A surface that mixes acidic, basic and hydrophobic side chains poses a problem for any binder. Covering the hydrophobic parts also strips water from nearby charges, which then need new partners. The site here is such a surface, on the strands and loops of a STAS domain-containing protein from Aliamphritea, and the binder is an antibody Fv. All structures and binding effects described here come from computation, not from measurement.

Target sequence: MAPFSCKPEAPDTLLLSGDLIFATAEHARQVTEARLAERTGRVVMDFSEISRVDSSALAFWLSCQRLAERNSLSLEAYNFPDEMVQMAELVGLSSSRIWK

Starting design: VH: DVQLQESGPSLVKPSQTLSLTCSVTGDSITSGHWSWIRKFPGNRLEYMGYVDSNGGTYYNPSLKSRISITRDTSKNQYYLDLNSVTTEDTATYYCANRSHRYWGQGTLVTVSA VL: DIVLTQSPATLSVTPGNSVSLSCRASQSVGRNLHWYQQKSHESPRLLIKYTDFLESGIPSRFSGSGSGTDFTLSINSVETEDFGMYFCQQRQKKPQTFGGGTKLEIK

Folding the sequences together gives this model.
């Protein structure tokens, strides 16, 4: 299991790495939401270094989006793992506005 | 703070295996994804593949299973093996993290009889 | 694979003037388009990520724009250290691909 990490890469990018699965999801949510709370405007959420995902990754992303809506942040997510995209499509989430 | 350095032979004969090492300092190779990229004569860049935080791999289909990327976490190194090389594999080989923010210096490998 | 076509192949400019470099994708890459500079005997250097986000430490005279299939790197008031090769890269669909490059040279 690779530990989750959320690293700021100035100016407006959060680089996500490690596993985003049931065992890591609550920690991932806590550290990522703390990073988002420090920001305004546009924020890139870069998933390119996320390795393993399960359905917890969907919940993680939706939680980030709900925080962004409350705080008027504009999140731009890039490089979702293929499995995460496939899961979102399977449950009908990929067509929703919050998924983008 | 993160530094990558390629090492290995500069000359490889056709049909042999090209083997390179990337040594990483300033970050653990278990934290993120680590890539190989090559630049051919004439400035064409090709993404070759990566190893992930769990040791899983992705390979560019153009390399048709000739490629293997492995790692040794105790040495904080990852490796490229490219089998059955031809002169068309002559290139400068770079290691880089997957976000491509950090690159090694590059090493020229010539494939020649 | 997604083909990225950069134009012009070579661009000659007098320092102080502004330039724009083009990158066109064979199919949409959304905004997942990145720009690199490579000077002689150096490794590539990331300039701009995700169309228009300037990388840390890159001068503000560099900017990016575009979406989908058509992208531009702009350099306002070119300086002598800016000469070299410029490559675009897409990361939307595997395999990631690079453009053929534009050489920026002194006029």
């Amino acid at each position: 299991m690779a530990p989750f990490s959320c690293k700021p890469e100035a100016p407006d990018t959060l680089l996500l790495s490690g596993d985003l699965i049931f065992a890591t999801a609550e920690h991932a949510r806590q550290v990522t939401e703390a990073r988002l709370a420090e920001r305004t405007g546009r924020v890139v959420m870069d998933f390119s270094e996320i390795s393993r995902v399960d359905s917890s990754a969907l919940a993680f992303w939706l939680s980030c989006q709900r925080l962004a809506e409350r705080n008027s942040l504009s999140l731009e997510a890039y490089n979702f793992p293929d499995e995460m995209v496939q899961m979102a499509e399977l449950v009908g989430l990929s067509s929703s506005r919050i998924w983008k | 703070d993160v530094q990558l350095q390629e090492s290995g032979p500069s000359l490889v004969k056709p049909s042999q295996t090209l083997s390179l090492t990337c040594s990483v300092t300033g970050d653990s190779i278990t934290s993120g994804h680590w890539s190989w990229i090559r630049k051919f004569p004439g400035n064409r860049l090709e993404y070759m593949g990566y190893v992930d935080s769990n040791g899983g791999t992705y390979y560019n289909p153009s390399l048709k299973s000739r490629i293997s990327i492995t790692r040794d976490t105790s040495k904080n190194q990852y490796y490229l093996d490219l089998n059955s090389v031809t002169t068309e594999d002559t290139a400068t080989y770079y290691c880089a993290n997957r976000s491509h923010r950090y690159w090694g210096q590059g090493t020229l490998v010539t494939v020649s009889a | 694979d997604i083909v990225l076509t950069q134009s012009p192949a070579t661009l000659s400019v007098t320092p102080g003037n502004s330039v724009s470099l083009s990158c066109r994708a064979s199919q949409s890459v959304g905004r997942n388009l990145h720009w690199y500079q490579q000077k002689s005997h150096e490794s590539p250097r990331l300039l701009i990520k995700y169309t228009d986000f300037l990388e840390s430490g890159i001068p503000s005279r560099f900017s990016g724009s575009g979406s989908g299939t058509d992208f531009t790197l702009s350099i306002n008031s070119v300086e002598t250290e800016d000469f070299g090769m410029y490559f675009c890269q897409q990361r939307q669909k595997k395999p990631q691909t690079f453009g053929g490059g534009t050489k920026l040279e002194i006029k």

Residues are numbered sequentially along each chain, not by an antibody scheme. Binder residues are marked heavy-chain or light-chain. Each mutant is built on and compared with the working design, the best so far.

## Mutant 1: light-chain D52G + R91F

Both edits remove a charge. Light-chain D52, in CDR-L2, forms a salt bridge with target R42, and light-chain R91, in CDR-L3, forms one with target D46. Given this pair, predicted binding drops sharply. No reliable bound arrangement emerges. Stranding the target's charges is a plausible cause, but the two edits cannot be weighed separately.

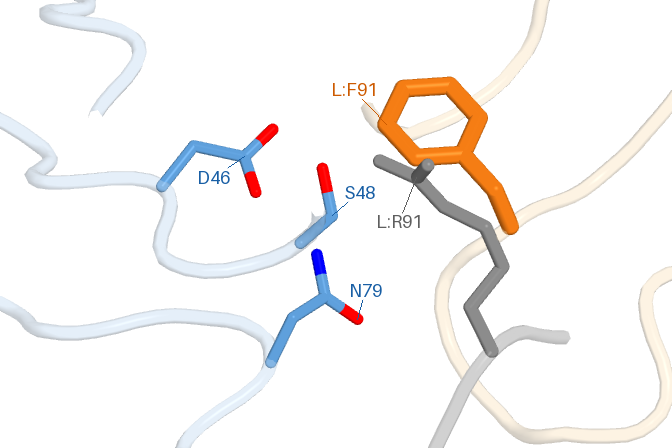
Light-chain R91F is shown with target D46, S48 and N79, with the old side chain gray, the new one orange and target residues blue. Only one of the repeated predictions is pictured each time, with dashes for its possible hydrogen bonds; some don't hold up in repeat predictions, and the text doesn't count them.

## Mutant 2: light-chain Y50R

Light-chain Y50, in CDR-L2, rests against target V44 and Y78 and hydrogen-bonds to target D46 and N79. Bearing Y50R, the binder is predicted to bind much less strongly. Its placement on the target becomes uncertain. Arginine could in principle pair with D46, but a flexible, charged side chain probably makes a poor substitute for a ring on this partly hydrophobic patch.

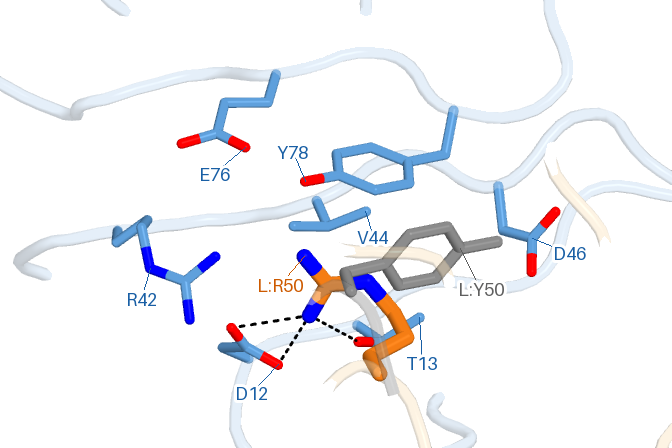
Light-chain Y50R is shown with target residues including V44, D46 and Y78.

## Mutant 3: heavy-chain N54R

Heavy-chain N54, in CDR-H2, hydrogen-bonds to target D19 and touches target R52. The binder with N54R should bind about as avidly as the working design, which stays unchanged. The arginine makes a salt bridge with D19 but brings positive charge near R52, so attraction and repulsion may cancel. Elsewhere, the salt bridges from heavy-chain D27 to target K7 and from light-chain R91 to target D46 disappear.

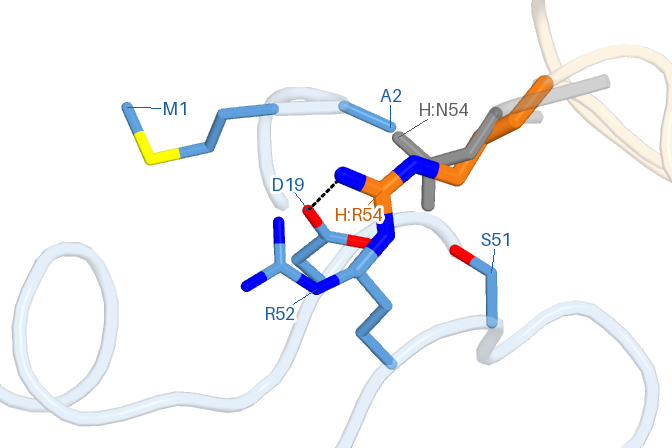
Heavy-chain N54R is shown with target residues including D19, S51 and R52.

## Mutant 4: heavy-chain S99H

Heavy-chain S99, in CDR-H3, only grazes target E9 and E49. With S99H, predicted binding stays roughly level, and the edit is not kept. Histidine hydrogen-bonds to both glutamates and reaches target L15, while light-chain R91 loses its salt bridge to target D46. The gains may simply offset that loss.

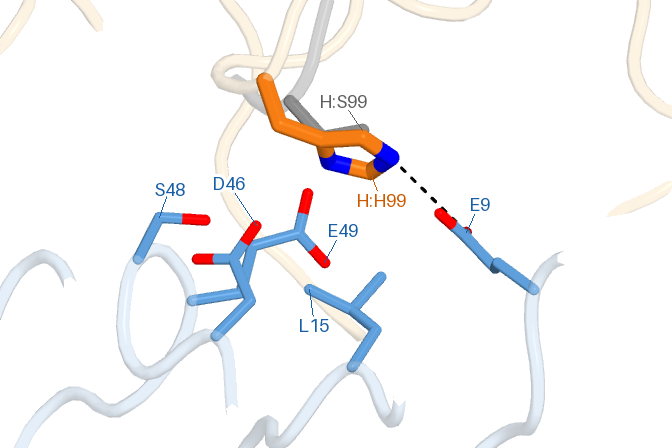
Heavy-chain S99H is shown with target residues including E9, L15 and E49.

## Mutant 5: heavy-chain G32K + D52N + light-chain E55M

All three original residues make only faint contact: heavy-chain G32 (CDR-H1) with target S17 and E49, heavy-chain D52 (CDR-H2) with target S51, and light-chain E55 (CDR-L2) with target A10. Bearing these substitutions, the binder is expected to bind far less strongly. It has no dependable pose. A lysine may not fit where glycine sat, but the old contacts do not explain the loss or single out an edit.

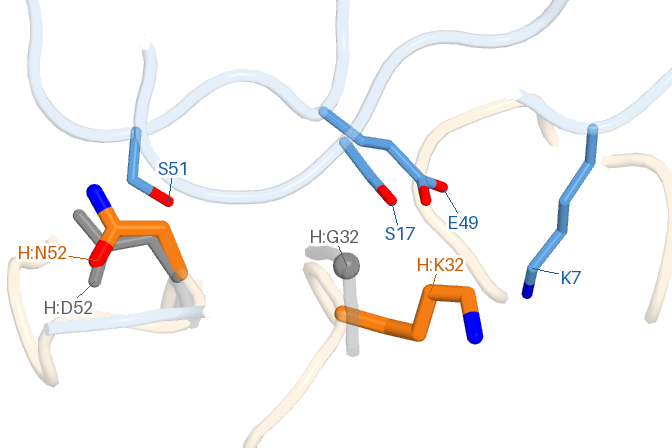
Heavy-chain G32K + D52N are shown with target K7, S17, E49 and S51, with the mutant laid onto the earlier design's pose.

## Mutant 6: heavy-chain H33W

Heavy-chain H33, in CDR-H1, hydrogen-bonds to the backbone of target S48 and lies against target E49. The binder with H33W should bind about as avidly as the working design, so histidine stays. Tryptophan keeps the E49 contact but gives up the hydrogen bond. Heavy-chain R98 gains a bond to target S48, which may compensate, although heavy-chain N54 loses its bond to target D19.

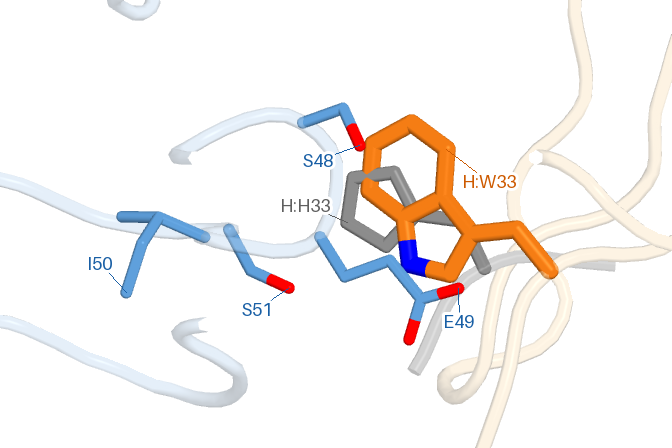
Heavy-chain H33W is shown with target S48, E49, I50 and S51.

## Mutant 7: light-chain Y50F

This edit removes only the hydroxyl of light-chain Y50, which hydrogen-bonds to target D46 and N79 while the ring covers target V44 and Y78. Given Y50F, predicted binding rises, and this mutant becomes the working design. Phenylalanine packs against V44, D46 and Y78 without those bonds. A buried hydroxyl must repay the cost of leaving water, and this one may not. Together with Y50R, the result suggests that the position favors a nonpolar ring.

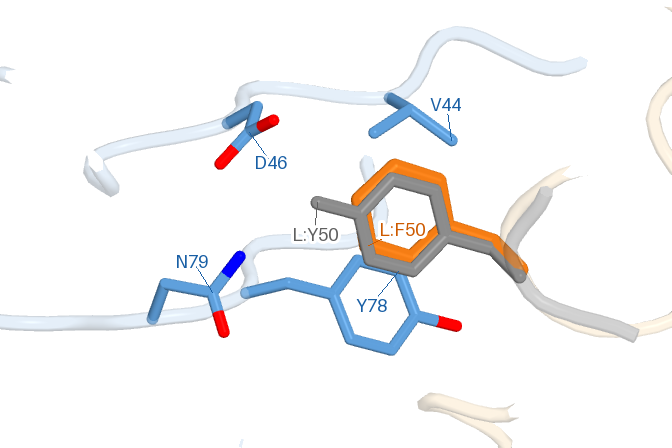
Light-chain Y50F is shown with target V44, D46, Y78 and N79.

## Mutant 8: light-chain G30I

Light-chain G30, in CDR-L1, has no consistent contact with the target. Bearing G30I, the binder is predicted to bind with essentially unchanged strength, and the edit is set aside. Isoleucine finds no lasting contact in this mutant either, which probably explains the indifference. Light-chain K49, in the framework, gains a salt bridge to target E9 without an evident net benefit.

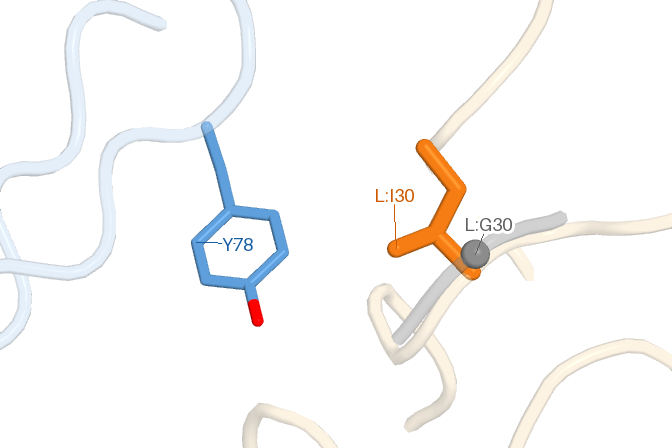
Light-chain G30I is shown with target Y78.

## Mutant 9: heavy-chain S53A

Heavy-chain S53, in CDR-H2, hydrogen-bonds to target S51. The binder with S53A should bind about as avidly as the working design, which keeps its serine. Alanine merely brushes target A2 and S51. The lost bond seems to be worth little, perhaps because water can replace it, though a regained salt bridge from light-chain K49 to target E9 could mask a cost.

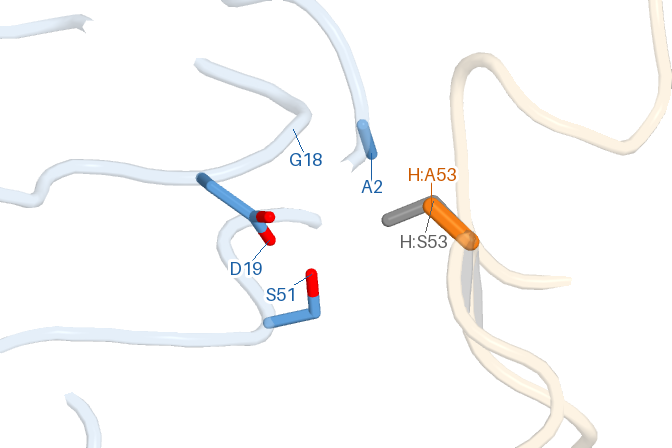
Heavy-chain S53A is shown with target A2, G18, D19 and S51.

## Mutant 10: heavy-chain S99T + H100S + light-chain S56A

In CDR-H3, heavy-chain S99 skims target E9, L15, S48 and E49, and heavy-chain H100 has no regular contact. Light-chain S56, in CDR-L2, lightly touches target A10 and P11. Given these edits, predicted binding rises, and all three enter the working design. Threonine settles against L15, the other new residues make no persistent contact, and light-chain K49 pairs with target E9. Threonine's extra methyl group is an attractive explanation, but no mutant isolates it.

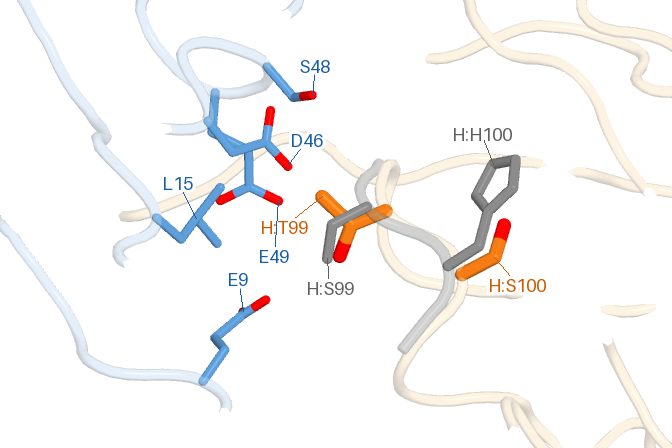
Heavy-chain S99T + H100S are shown with target residues including E9, L15 and E49.

## Mutant 11: light-chain F50L + R91M

Light-chain F50 covers target V44, D46 and Y78, while light-chain R91 forms a salt bridge with D46 and a hydrogen bond with target S48. Bearing both substitutions, the binder is predicted to bind much less strongly. Leucine retains only the Y78 contact, and methionine just grazes target S48 and N79. Neither now engages D46. Poorer packing and lost charge pairing could each contribute.

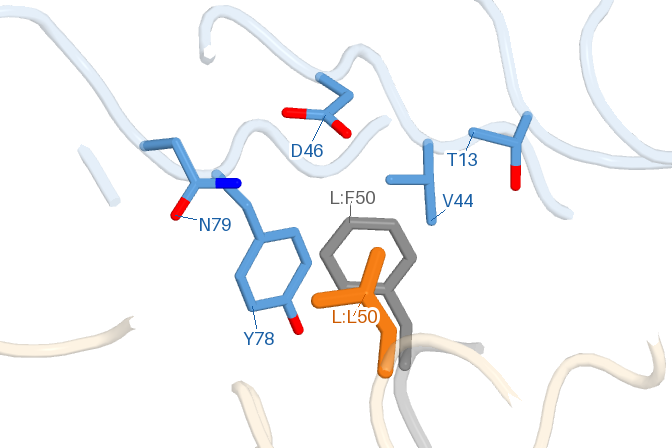
Light-chain F50L is shown with target residues including V44, D46 and Y78.

## Mutant 12: light-chain R91T

Here light-chain R91, the partner of target D46 and S48, changes alone. The binder with R91T should bind far less avidly than the working design. Threonine makes only slight contact with target N79. Light-chain N32 also lets go of target Y78 and N79, and heavy-chain H33 loses its bond to the target's S48 backbone.

Since mutants 3 and 4 lose the D46 salt bridge with no net penalty, that bond is probably not the whole story. The long, charged arginine may also support the surrounding contacts, which would fit the poor results of every mutant lacking it.

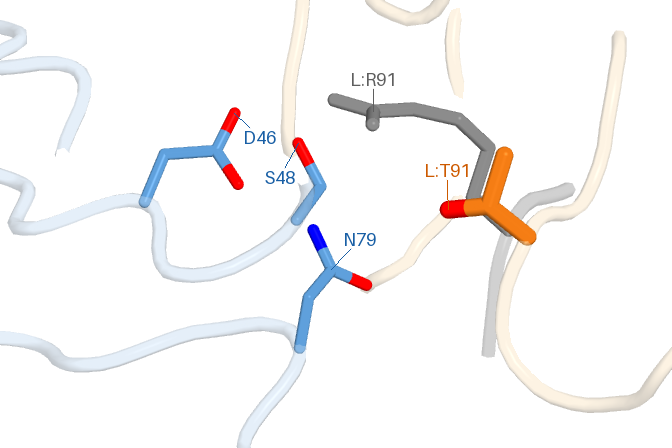
Light-chain R91T is shown with target D46, S48 and N79.

## Mutant 13: light-chain G30I + E55M

Neither light-chain G30 nor E55 contacts the target consistently in the working design. With G30I + E55M, predicted binding rises, and both edits are carried forward. Isoleucine now meets target Y78, methionine lies against target E9 and A10, and heavy-chain T99 gains a hydrogen bond to E9.

Removing a negative charge near E9 while adding nonpolar contact could help. G30I alone is neutral in mutant 8, but on a different background, so the credit stays with the pair. The result also suggests that E55M is not by itself the trouble in mutant 5.

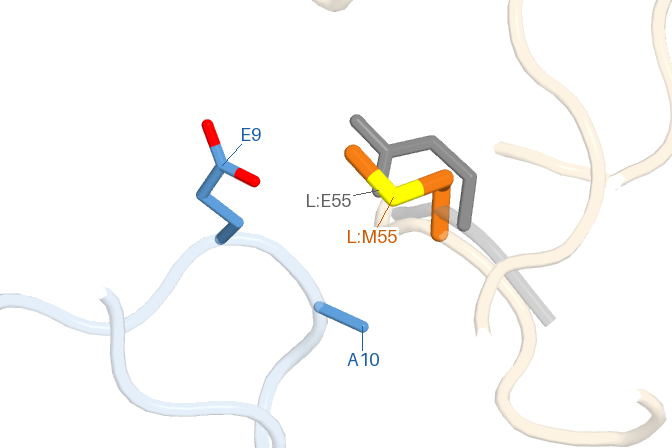
Light-chain E55M is shown with target E9 and A10.

## Mutant 14: heavy-chain T99S + light-chain N32Y + F53A

Heavy-chain T99 hydrogen-bonds to target E9 and packs against E9 and L15. Light-chain N32, in CDR-L1, touches target Y78 and hydrogen-bonds to N79. Light-chain F53, in CDR-L2, spans target D12, T13, R42 and V44. Bearing the three substitutions, the binder is predicted to bind less strongly.

Tyrosine keeps the Y78 contact, reaches target W99 and K100, and makes backbone hydrogen bonds. However, serine loses L15, and alanine largely vacates the patch under the old ring. The lost packing may outweigh the new contacts, though the edits cannot be judged individually.

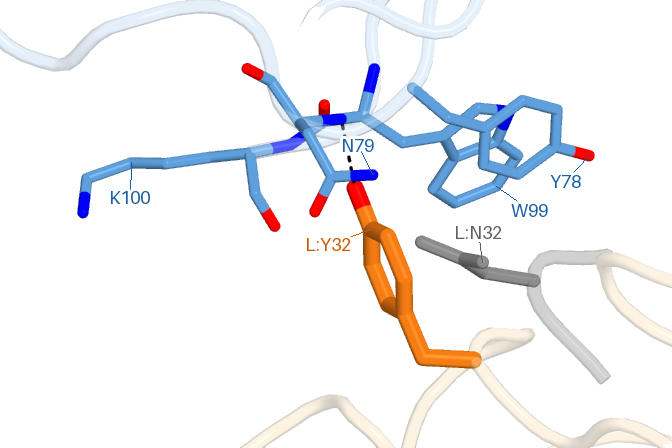
Light-chain N32Y is shown with target Y78, N79, W99 and K100.

## Mutant 15: heavy-chain T99R + light-chain F53W

Both edits enlarge a side chain: heavy-chain T99 sits against target E9 and L15, and light-chain F53 against target D12, T13, R42 and V44. The binder with this pair should bind far less avidly than the working design. Arginine forms salt bridges with target E9 and E49, and tryptophan trades target T13 for P11. Meanwhile, light-chain K49 and M55 stop packing on E9, and light-chain F50 leaves T13. Crowding is possible, but the contacts do not clearly explain so large a loss.

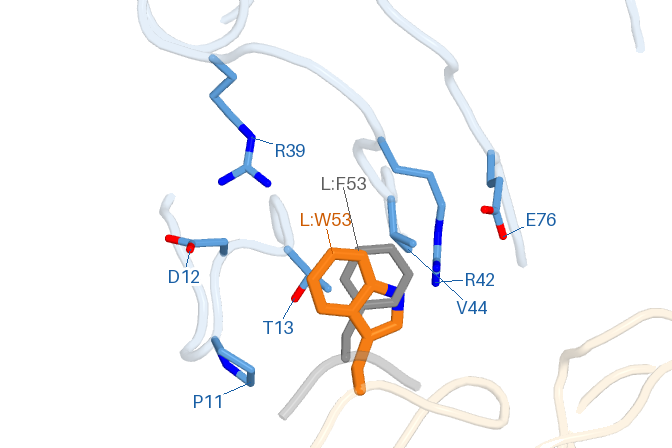
Light-chain F53W is shown with target residues including P11, D12, T13, R42 and V44.

## Mutant 16: heavy-chain G32P + light-chain D52H

Heavy-chain G32 makes glancing contact with target E49, and light-chain D52 forms a salt bridge with target R42. Given these edits, predicted binding drops. Proline still only grazes E49, and histidine scarcely reaches R42. The lost salt bridge is a likely cause, consistent with mutant 1, although proline could also strain CDR-H1.

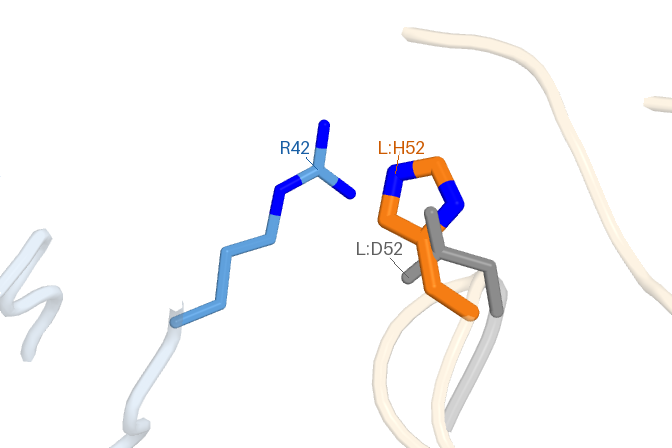
Light-chain D52H is shown with target R42.

## What this target wants

The best design overall is mutant 13, which carries heavy-chain S99T + H100S and light-chain G30I + Y50F + E55M + S56A. It is predicted to bind far better than the starting design, with a confidently modelled interface.

Final design: VH: DVQLQESGPSLVKPSQTLSLTCSVTGDSITSGHWSWIRKFPGNRLEYMGYVDSNGGTYYNPSLKSRISITRDTSKNQYYLDLNSVTTEDTATYYCANRTSRYWGQGTLVTVSA VL: DIVLTQSPATLSVTPGNSVSLSCRASQSVIRNLHWYQQKSHESPRLLIKFTDFLMAGIPSRFSGSGSGTDFTLSINSVETEDFGMYFCQQRQKKPQTFGGGTKLEIK

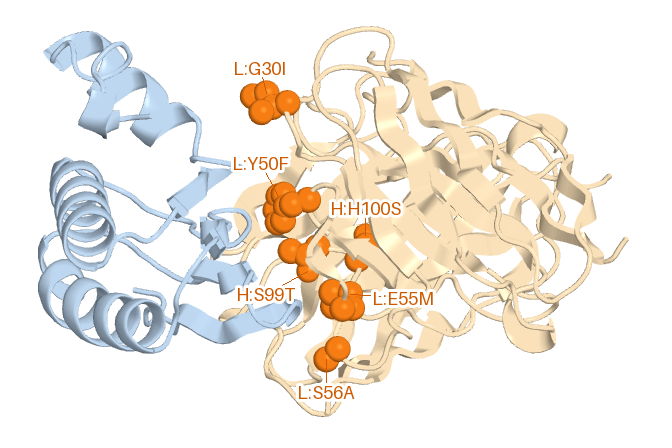
The final complex is shown with the target pale blue, the binder pale orange and side chains that differ from the start as orange spheres.

The predictions favor nonpolar rings flanked by matched charges. The clearest preferences, each backed by a single edit, are light-chain F50 over target V44 and Y78, and light-chain R91 beside target D46 and S48. Combined edits also suggest keeping light-chain F53 over target T13 and V44, and an acidic light-chain D52 opposite target R42.

Around that core, the predictions favor compact heavy-chain T99 against target E9 and L15, with hydrophobic light-chain I30 and M55 at target Y78 and A10, though these gains come only in combinations. Heavy-chain positions 33, 53 and 54 tolerate the substitutions tried without improving.

The predictions argue against putting a charge at light-chain 50 or replacing light-chain R91 and, less firmly, against resizing light-chain F53 or replacing heavy-chain G32. They also warn against adding arginine merely because an acidic residue is near: neither heavy-chain N54R nor the mutant carrying heavy-chain T99R turns its new salt bridges into better predicted binding.